Redesigning a nanobody against a DUF7718 domain-containing protein

The target is a bacterial DUF7718 domain-containing protein: MGRRTEYVIMFDDGVRKRHSHQTEKGCVQYFVVQLEVKVEDVWKVVIRYDCAHGFAHIDTYDLRGNQRKTELDLTFESALSYADWDLNENWEKYTQKFLRGEKL

The starting nanobody, numbered sequentially along its chain, is: QVQLQESGGGLVQAGGSLRLSCAASGYTSSIIYVGWYRQAPGKEREFVAAISSSGSTNYADSVKGRFTISRDNAKNTVYLQMNSLKPEDTAVYYCAAITRRGDKWSEYWGQGTQVTVSS

Structure prediction before any mutation:
Amino acid sequence: MGRRTEYVIMFDDGVRKRHSHQTEKGCVQYFVVQLEVKVEDVWKVVIRYDCAHGFAHIDTYDLRGNQRKTELDLTFESALSYADWDLNENWEKYTQKFLRGEKL
Amino acid sequence: QVQLQESGGGLVQAGGSLRLSCAASGYTSSIIYVGWYRQAPGKEREFVAAISSSGSTNYADSVKGRFTISRDNAKNTVYLQMNSLKPEDTAVYYCAAITRRGDKWSEYWGQGTQVTVSS
Repeated sequence: MGRRTEYVIMFDDGVRKRHSHQTEKGCVQYFVVQLEVKVEDVWKVVIRYDCAHGFAHIDTYDLRGNQRKTELDLTFESALSYADWDLNENWEKYTQKFLRGEKL
Repeated sequence: QVQLQESGGGLVQAGGSLRLSCAASGYTSSIIYVGWYRQAPGKEREFVAAISSSGSTNYADSVKGRFTISRDNAKNTVYLQMNSLKPEDTAVYYCAAITRRGDKWSEYWGQGTQVTVSS
């Protein structure tokens, strides 16, 4: 039987972290941890850590929607741990860069 | 290119303390994040605590207020001070390091050290 964890942390008005992961038999099976910013009543993704395609990676976005993908050669456990820490630590910096139209 | 060695595990009475060490060797300047994980028999491996190269720390809720992670950069060693130990803390404890060189990310794991907390 798998174990599923989902929650949202509001960092500020219009800025939030969304966290989702699932474990089975002691292994992380999937995860998504992402920073979102509300722009003109639409939540936009700023940075997403996830394991789509069977490996951990970071997707970063600018305000125009341009994406950059970086592959992480990490276990899902380590990537999940780092992602939570990174967004808790750096959400303000990432938000400011995103809203200024700067690349992350 | 990074090697990690845990030490400091052992048998301790409930309420006692232990300090675990994670000594790193090799190309340690690339380490950006060191975490402690634990696995008890029949249970999934779980996150315990981590420290970044900037010194920022992160703790699992189950250990907040009891465990403290720290590091000594001169010795390339990360410590986990475990106080007010409970039988539920019994597990093999592993350290893992994330390294980064540009866009290349890698991780390295230690062998593990046993912590046993008796009633």

Every structure and every effect on binding described here is computed rather than measured.

The first round makes three replacements in the binder: Ser56Thr, Asp103Asn and Ser106Gly. Ser56 rests on target Trp85 and hydrogen-bonds to Glu89, Asp103 forms a salt bridge with target Arg68 and touches Thr70, and Ser106 grazes target Asp73 and Leu74. If these replacements are applied, binding is predicted to go down. Thr56 loses the hydrogen bond, neutral Asn103 loses the salt bridge, and binder Phe47 leaves target Ser81. Any of these losses could contribute, and the starting nanobody remains the working design.

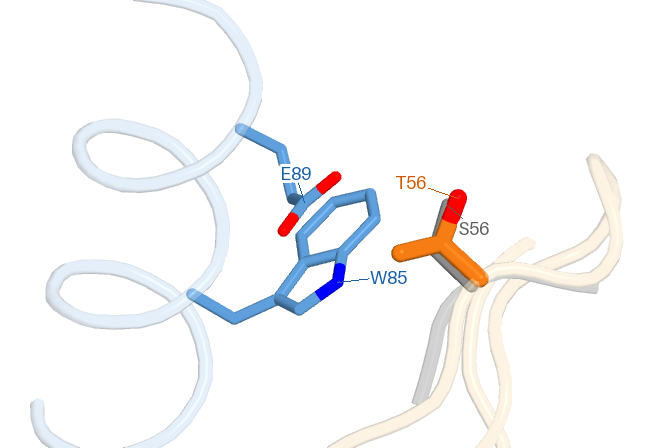
Ser56Thr beside Trp85 and Glu89, with the old side chain in gray, the new one in orange and target residues in blue. Throughout, dashed lines are the polar contacts of just the one model drawn; the description keeps to bonds found in a majority of the models.

Round two tries Ile32Leu, Asp103Trp and Ser106Asp. Ile32, in the CDR1 loop, lies against target Tyr82, while Asp103, in CDR3, pairs with target Arg68. This binder is expected to bind far less avidly than the working design. Leu32 moves to target Trp85, Trp103 reaches target Tyr94, Lys97 and Leu104, and binder Arg45 loses its salt bridge to target Glu77. The new partners suggest a shifted binder.

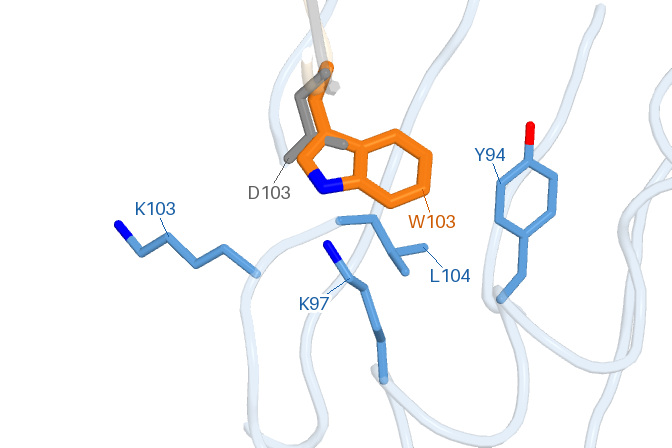
Asp103Trp near target Tyr94, Lys97 and Leu104, with the old binder overlaid on the new pose.

Round three pairs Tyr33Lys with Ser56Arg. Tyr33 hydrogen-bonds to target Ser81 and nestles against Tyr82 and Trp85, sharing that tryptophan with binder Ser56. Predicted binding afterward is much weaker. The binder cannot be placed reliably, perhaps because flexible, charged side chains suit this aromatic stretch of helix poorly.

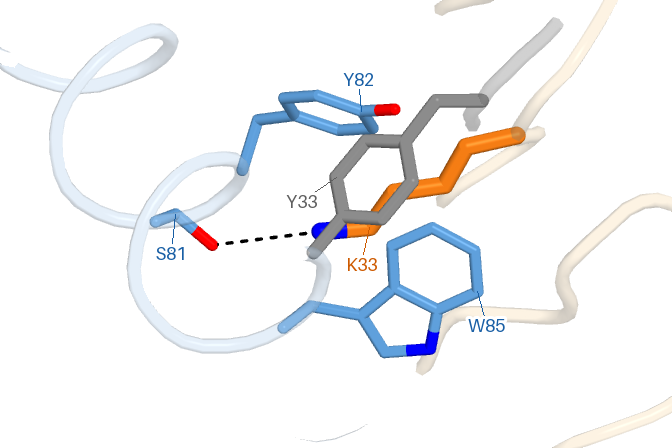
Tyr33Lys with target Ser81, Tyr82 and Trp85.

Round four brings Thr99Val and Ser106Pro to CDR3, where Thr99 has no steady target contact and Ser106 only a glancing one. With these in place, modelled binding falls sharply. No dependable pose emerges. Proline restricts the backbone and might distort the loop between binder Trp105 and Glu107, though Val99 could also matter.

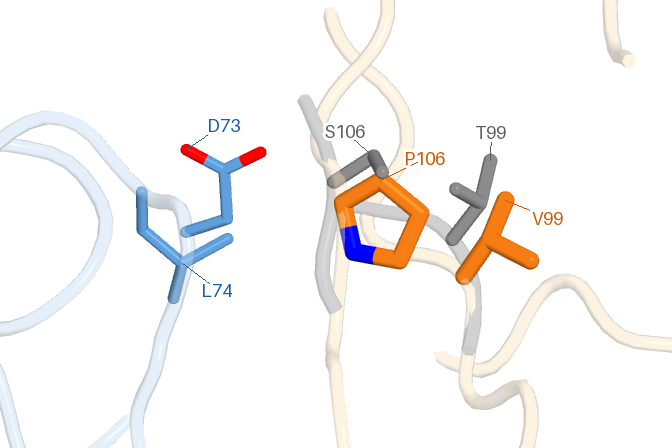
Ser106Pro and Thr99Val with target Asp73 and Leu74.

Round five combines Val34Thr, Asn58Asp and Trp105Tyr. Val34 has no lasting contact, Asn58 brushes target Ser81, and Trp105 covers target Ile58, Leu72 and Tyr82. The variant is predicted to bind less avidly than the working design. Tyr105 keeps those partners and adds target Thr70 and a backbone hydrogen bond to Asp73, while Asp58 grazes target Trp85. These contacts do not explain the decline.

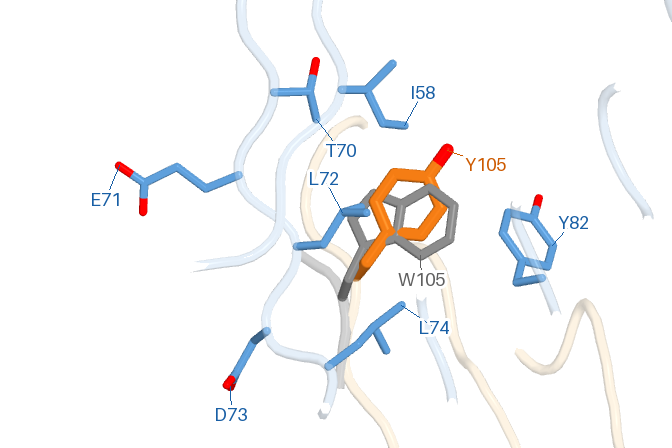
Trp105Tyr among target Ile58, Thr70, Leu72, Asp73 and Tyr82.

Round six tests Ser56Leu, Thr57Ile and Glu107Phe. Ser56 contacts target Trp85 and Glu89, and Thr57 has no steady partner. Glu107 lies against target Leu74 and hydrogen-bonds to Thr75 and Ser78. Computed binding is much weaker, with no reliable pose. Phenylalanine's side chain cannot accept those hydrogen bonds, which is one plausible cause.

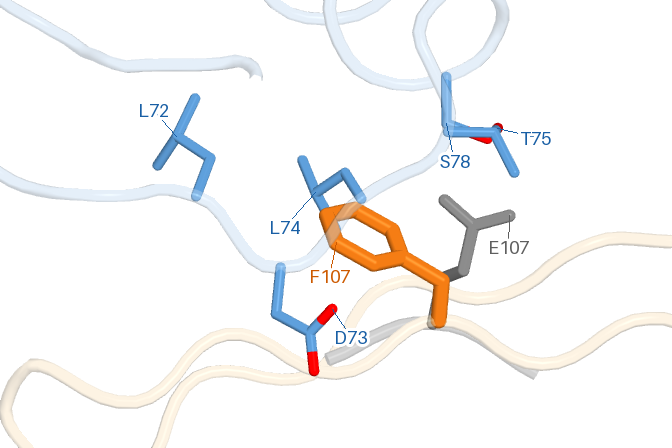
Glu107Phe near target Leu74, Thr75 and Ser78, overlaid on the earlier design's pose.

Round seven uses Ile32Phe and Ser106Leu, enlarging side chains beside target Tyr82 and Asp73, respectively. If both are applied, binding is expected to drop steeply. Phe32 still meets target Tyr82 and Leu106 presses on Asp73, but binder Arg45 loses its salt bridge. The added bulk may change how the nanobody sits.

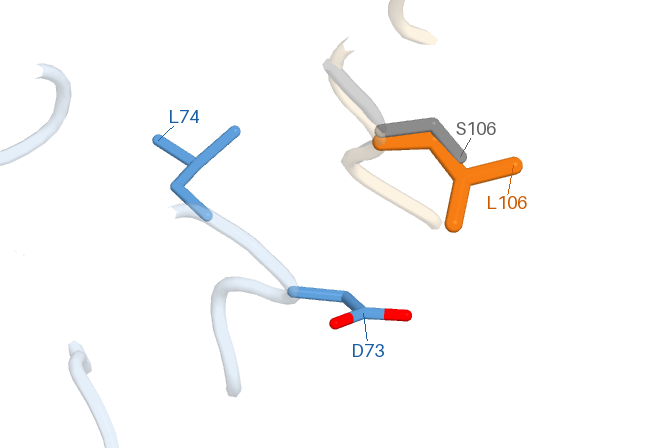
Ser106Leu beside target Asp73 and Leu74.

Round eight makes Val34Thr, Ser106Thr and Glu107Ala. Of the old residues, only Glu107 engages the target closely, around Thr75 and Ser78. This binder is predicted to bind far less avidly than the working design. Ala107 touches only target Leu74, and binder Arg45 and Ser56 also lose contacts. Removing the carboxylate and its hydrogen bonds probably contributes.

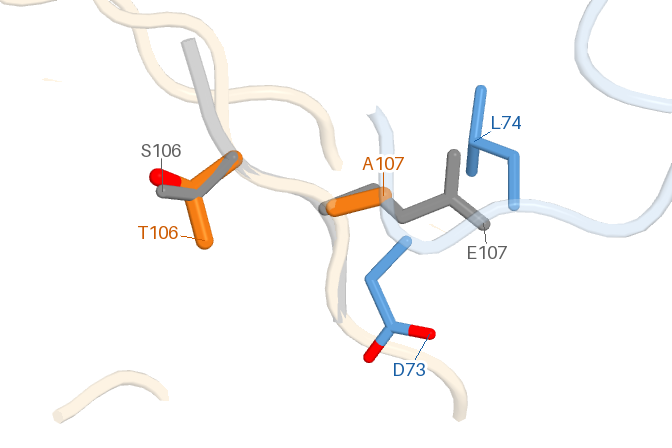
Glu107Ala and Ser106Thr near target Asp73 and Leu74, with the old binder overlaid on the new pose.

Round nine introduces Tyr33Arg, Asn58Leu and Asp103Glu. Tyr33 and, more loosely, Asn58 meet the target helix at Ser81, while Asp103 pairs with target Arg68. Modelled binding is much weaker, and the binder's placement is uncertain. Glu103 preserves the charge, so the lost ring is a likelier suspect, although nothing isolates it.

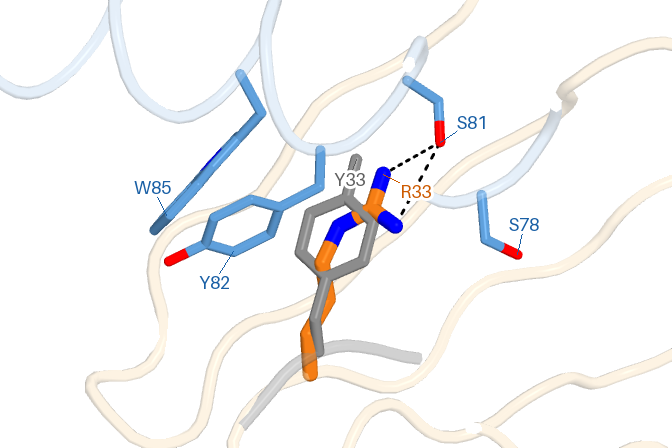
Tyr33Arg with target Ser78, Ser81, Tyr82 and Trp85.

Round ten applies Ser56Gly, Asn58Asp and Ser106Thr. In CDR2, Ser56 contacts target Trp85 and Glu89 and Asn58 skims target Ser81; Ser106 remains peripheral. With these replacements, predicted binding goes up, and all three enter the working design. Asp58 settles against target Trp85 as Gly56 largely releases it. Binder Trp105 gains a backbone hydrogen bond to target Asp73, while binder Tyr33 loses hydrogen bonding to target Ser81. Asp58 and Thr106 each appeared in an unsuccessful variant, so context seems important; perhaps glycine lets CDR2 fit differently around the target's tryptophan.

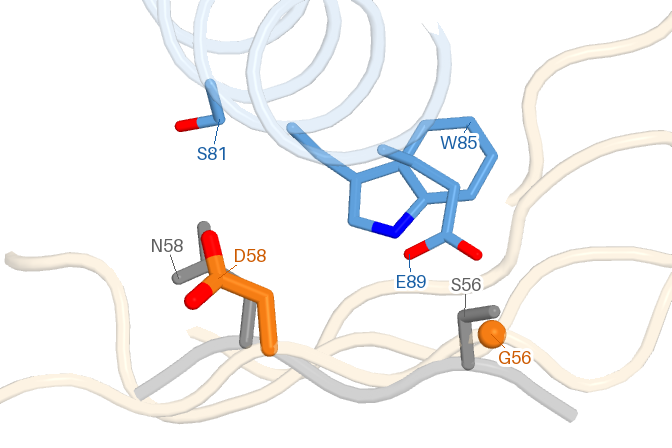
Ser56Gly and Asn58Asp with target Ser81, Trp85 and Glu89.

Round eleven tries Tyr33Met and Trp105Met. Both old rings touch target Tyr82, the first also meeting Trp85 and the second Ile58 and Leu72. The variant is expected to bind far less avidly than the new working design. It has no trustworthy pose. Methionine is hydrophobic, but probably cannot reproduce a broad, rigid aromatic face.

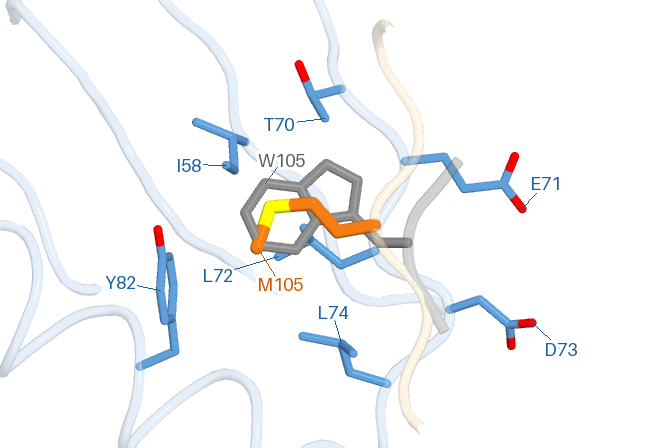
Trp105Met among target Ile58, Leu72, Asp73 and Tyr82.

Round twelve combines Tyr33Leu, Gly56Pro and Glu107Ile. Tyr33 leans on target Trp85, Gly56 grazes it, and Glu107 bonds to target Thr75 and Ser78. Predicted binding is much weaker, with no settled arrangement. A ring, a flexible backbone position and a hydrogen-bond acceptor disappear together, so the blame cannot be divided.

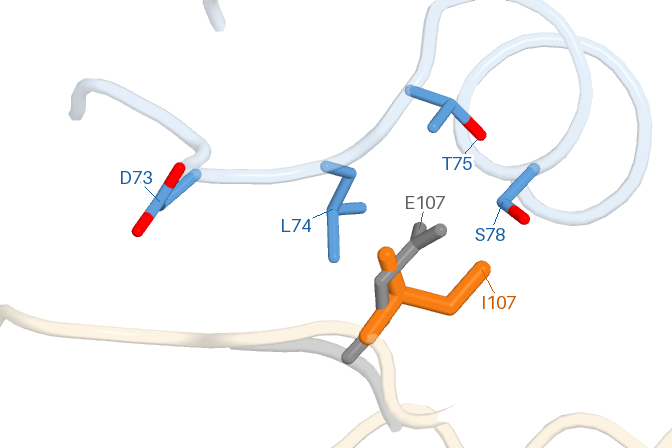
Glu107Ile near target Leu74, Thr75 and Ser78, overlaid on the earlier design's pose.

Round thirteen pairs Thr57Tyr with Glu107Thr. Thr57 now brushes target Trp85, and Glu107 holds target Thr75 and Ser78. If both are replaced, computed binding falls a long way. The pose is unresolved. Short, neutral threonine may be a poor substitute for a carboxylate, or Tyr57 may crowd CDR2.

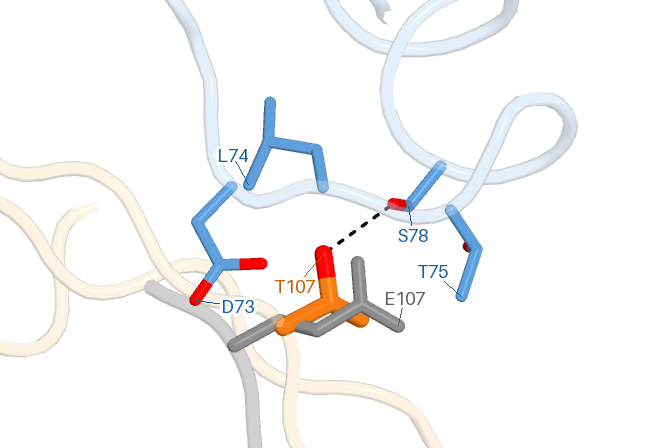
Glu107Thr with target Leu74, Thr75 and Ser78.

Round fourteen makes Ile32Trp, Ile98Asn and Thr106Tyr. Both isoleucines touch target Tyr82, and Ile98 also meets target Leu74, which Thr106 skims. This binder is predicted to bind much less avidly than the working design. It cannot be positioned with confidence. Two bulky additions and a polar amide on a hydrophobic patch could each disturb the fit.

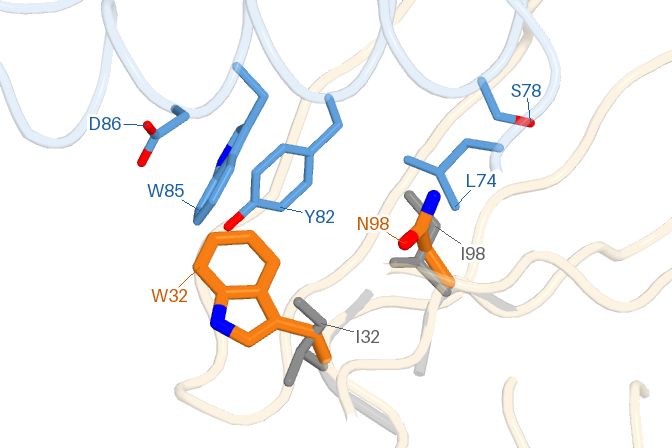
Ile32Trp and Ile98Asn near target Leu74, Tyr82 and Trp85, overlaid on the earlier design's pose.

Round fifteen changes CDR2 with Ser52Glu, Ser54Val and Gly56Trp. Ser52 sits against target Trp85, which the other two touch lightly. Modelled binding is far weaker, and no clear pose results. All three residues grow, suggesting limited room around that ring.

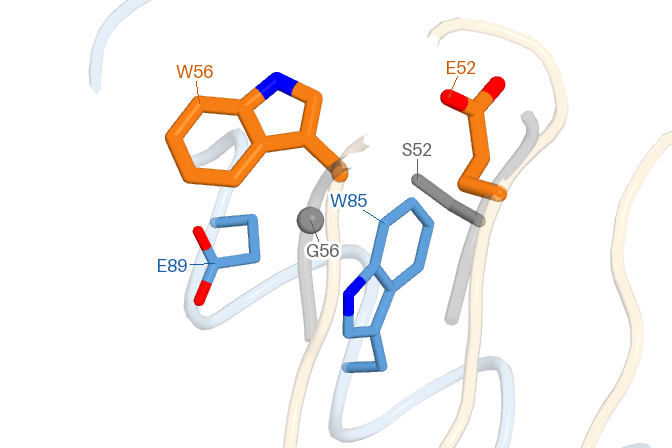
Gly56Trp and Ser52Glu with target Trp85 and Glu89.

Round sixteen tests Asp103Asn, Thr106Ile and Glu107Arg. The two acids engage target Arg68, Thr75 and Ser78, while Thr106 makes little contact. With these applied, binding is expected to drop sharply. The placement is unreliable, plausibly because one acid is neutralized and the other becomes a long, positive hydrogen-bond donor.

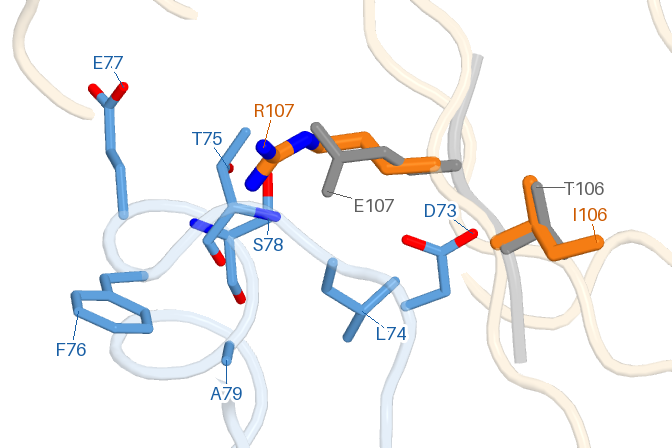
Glu107Arg and Thr106Ile near target Leu74, Thr75 and Ser78, overlaid on the earlier design's pose.

Round seventeen brings Trp105Ser and Glu107Gln, altering the ring on target Ile58, Leu72 and Tyr82 and the acid at target Thr75 and Ser78. The variant is predicted to bind far less avidly than the working design. Gln107 preserves the hydrogen bonds, but Ser105 keeps only its backbone bond to target Asp73. That points toward lost hydrophobic packing, though the missing charge may count too.

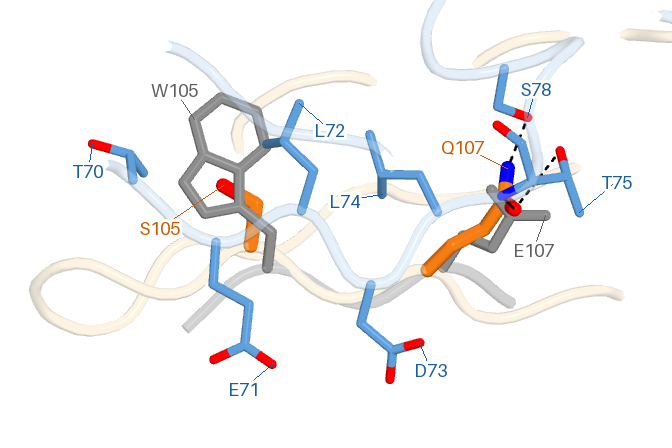
Glu107Gln and Trp105Ser with target Leu72, Asp73, Thr75 and Ser78.

Round eighteen combines Ile32Trp, Tyr33Arg and Gly56Gln, at positions facing target Tyr82 and Trp85. Computed binding is much weaker. There is no dependable pose to inspect, but the result fits the other Tyr33 replacements, which suggest that this helix prefers an aromatic partner.

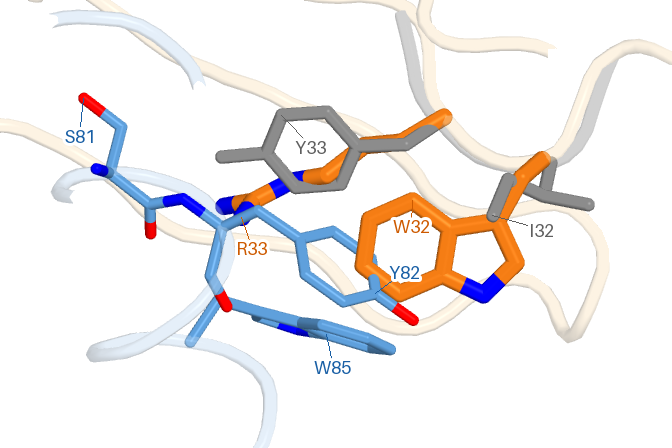
Ile32Trp and Tyr33Arg near target Ser81, Tyr82 and Trp85, overlaid on the earlier design's pose.

Round nineteen makes Thr106Ser and Glu107Asp. Thr106 grazes target Asp73 and Leu74, and Glu107 bonds to target Thr75 and Ser78. If these are applied, predicted binding goes up, and both are kept. Asp107 retains the hydrogen bonds. Binder Tyr33 and Tyr37 gain bonds to target Ser81, and binder Glu44 meets target Thr23, while binder Tyr37 and Arg45 release target Glu77. The shorter acid may reseat the nanobody, although its effect is not separated from the return to Ser106.

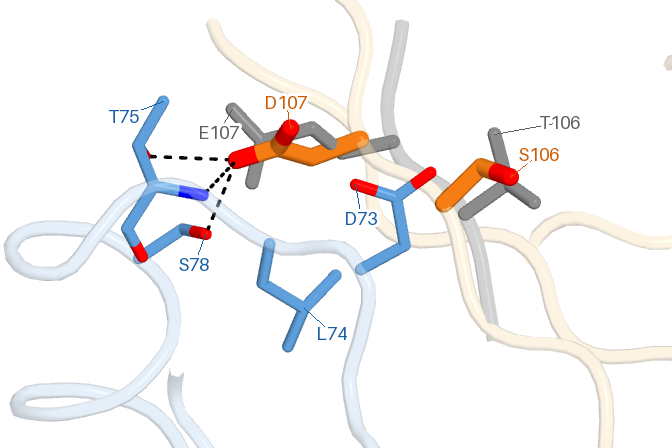
Glu107Asp and Thr106Ser with target Asp73, Leu74, Thr75 and Ser78.

This working design is the best overall and is predicted to bind far better than the start, from which it differs by Ser56Gly, Asn58Asp and Glu107Asp: QVQLQESGGGLVQAGGSLRLSCAASGYTSSIIYVGWYRQAPGKEREFVAAISSSGGTDYADSVKGRFTISRDNAKNTVYLQMNSLKPEDTAVYYCAAITRRGDKWSDYWGQGTQVTVSS

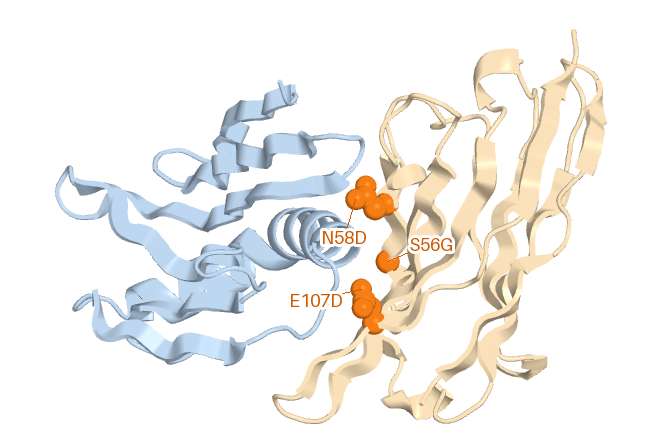
The final complex, with the target in pale blue, the binder in pale orange and side chains that differ from the start as orange spheres.

The predictions favor a binder with two aromatic anchors: Tyr33 against target Ser81, Tyr82 and Trp85, and Trp105 across target Ile58, Leu72, Leu74 and Tyr82. Binder Ile32 and Ile98 complete the hydrophobic packing. They also favor two acids, Asp103 opposite target Arg68 and a carboxylate at binder position 107, aspartate in the best design, accepting hydrogen bonds from target Thr75 and Ser78. Around target Trp85, the preferred CDR2 is compact, with Ser52, Gly56 and Asp58.

Since replacements always come in groups, the cautions are inferences. The predictions argue against removing either ring or either acid, adding bulk at binder positions 32, 52 or 56, and straying from serine or threonine at 106. They also discourage judging by one contact: the salt bridge from binder Arg45 to target Glu77 disappears in several poor variants and in the best design too.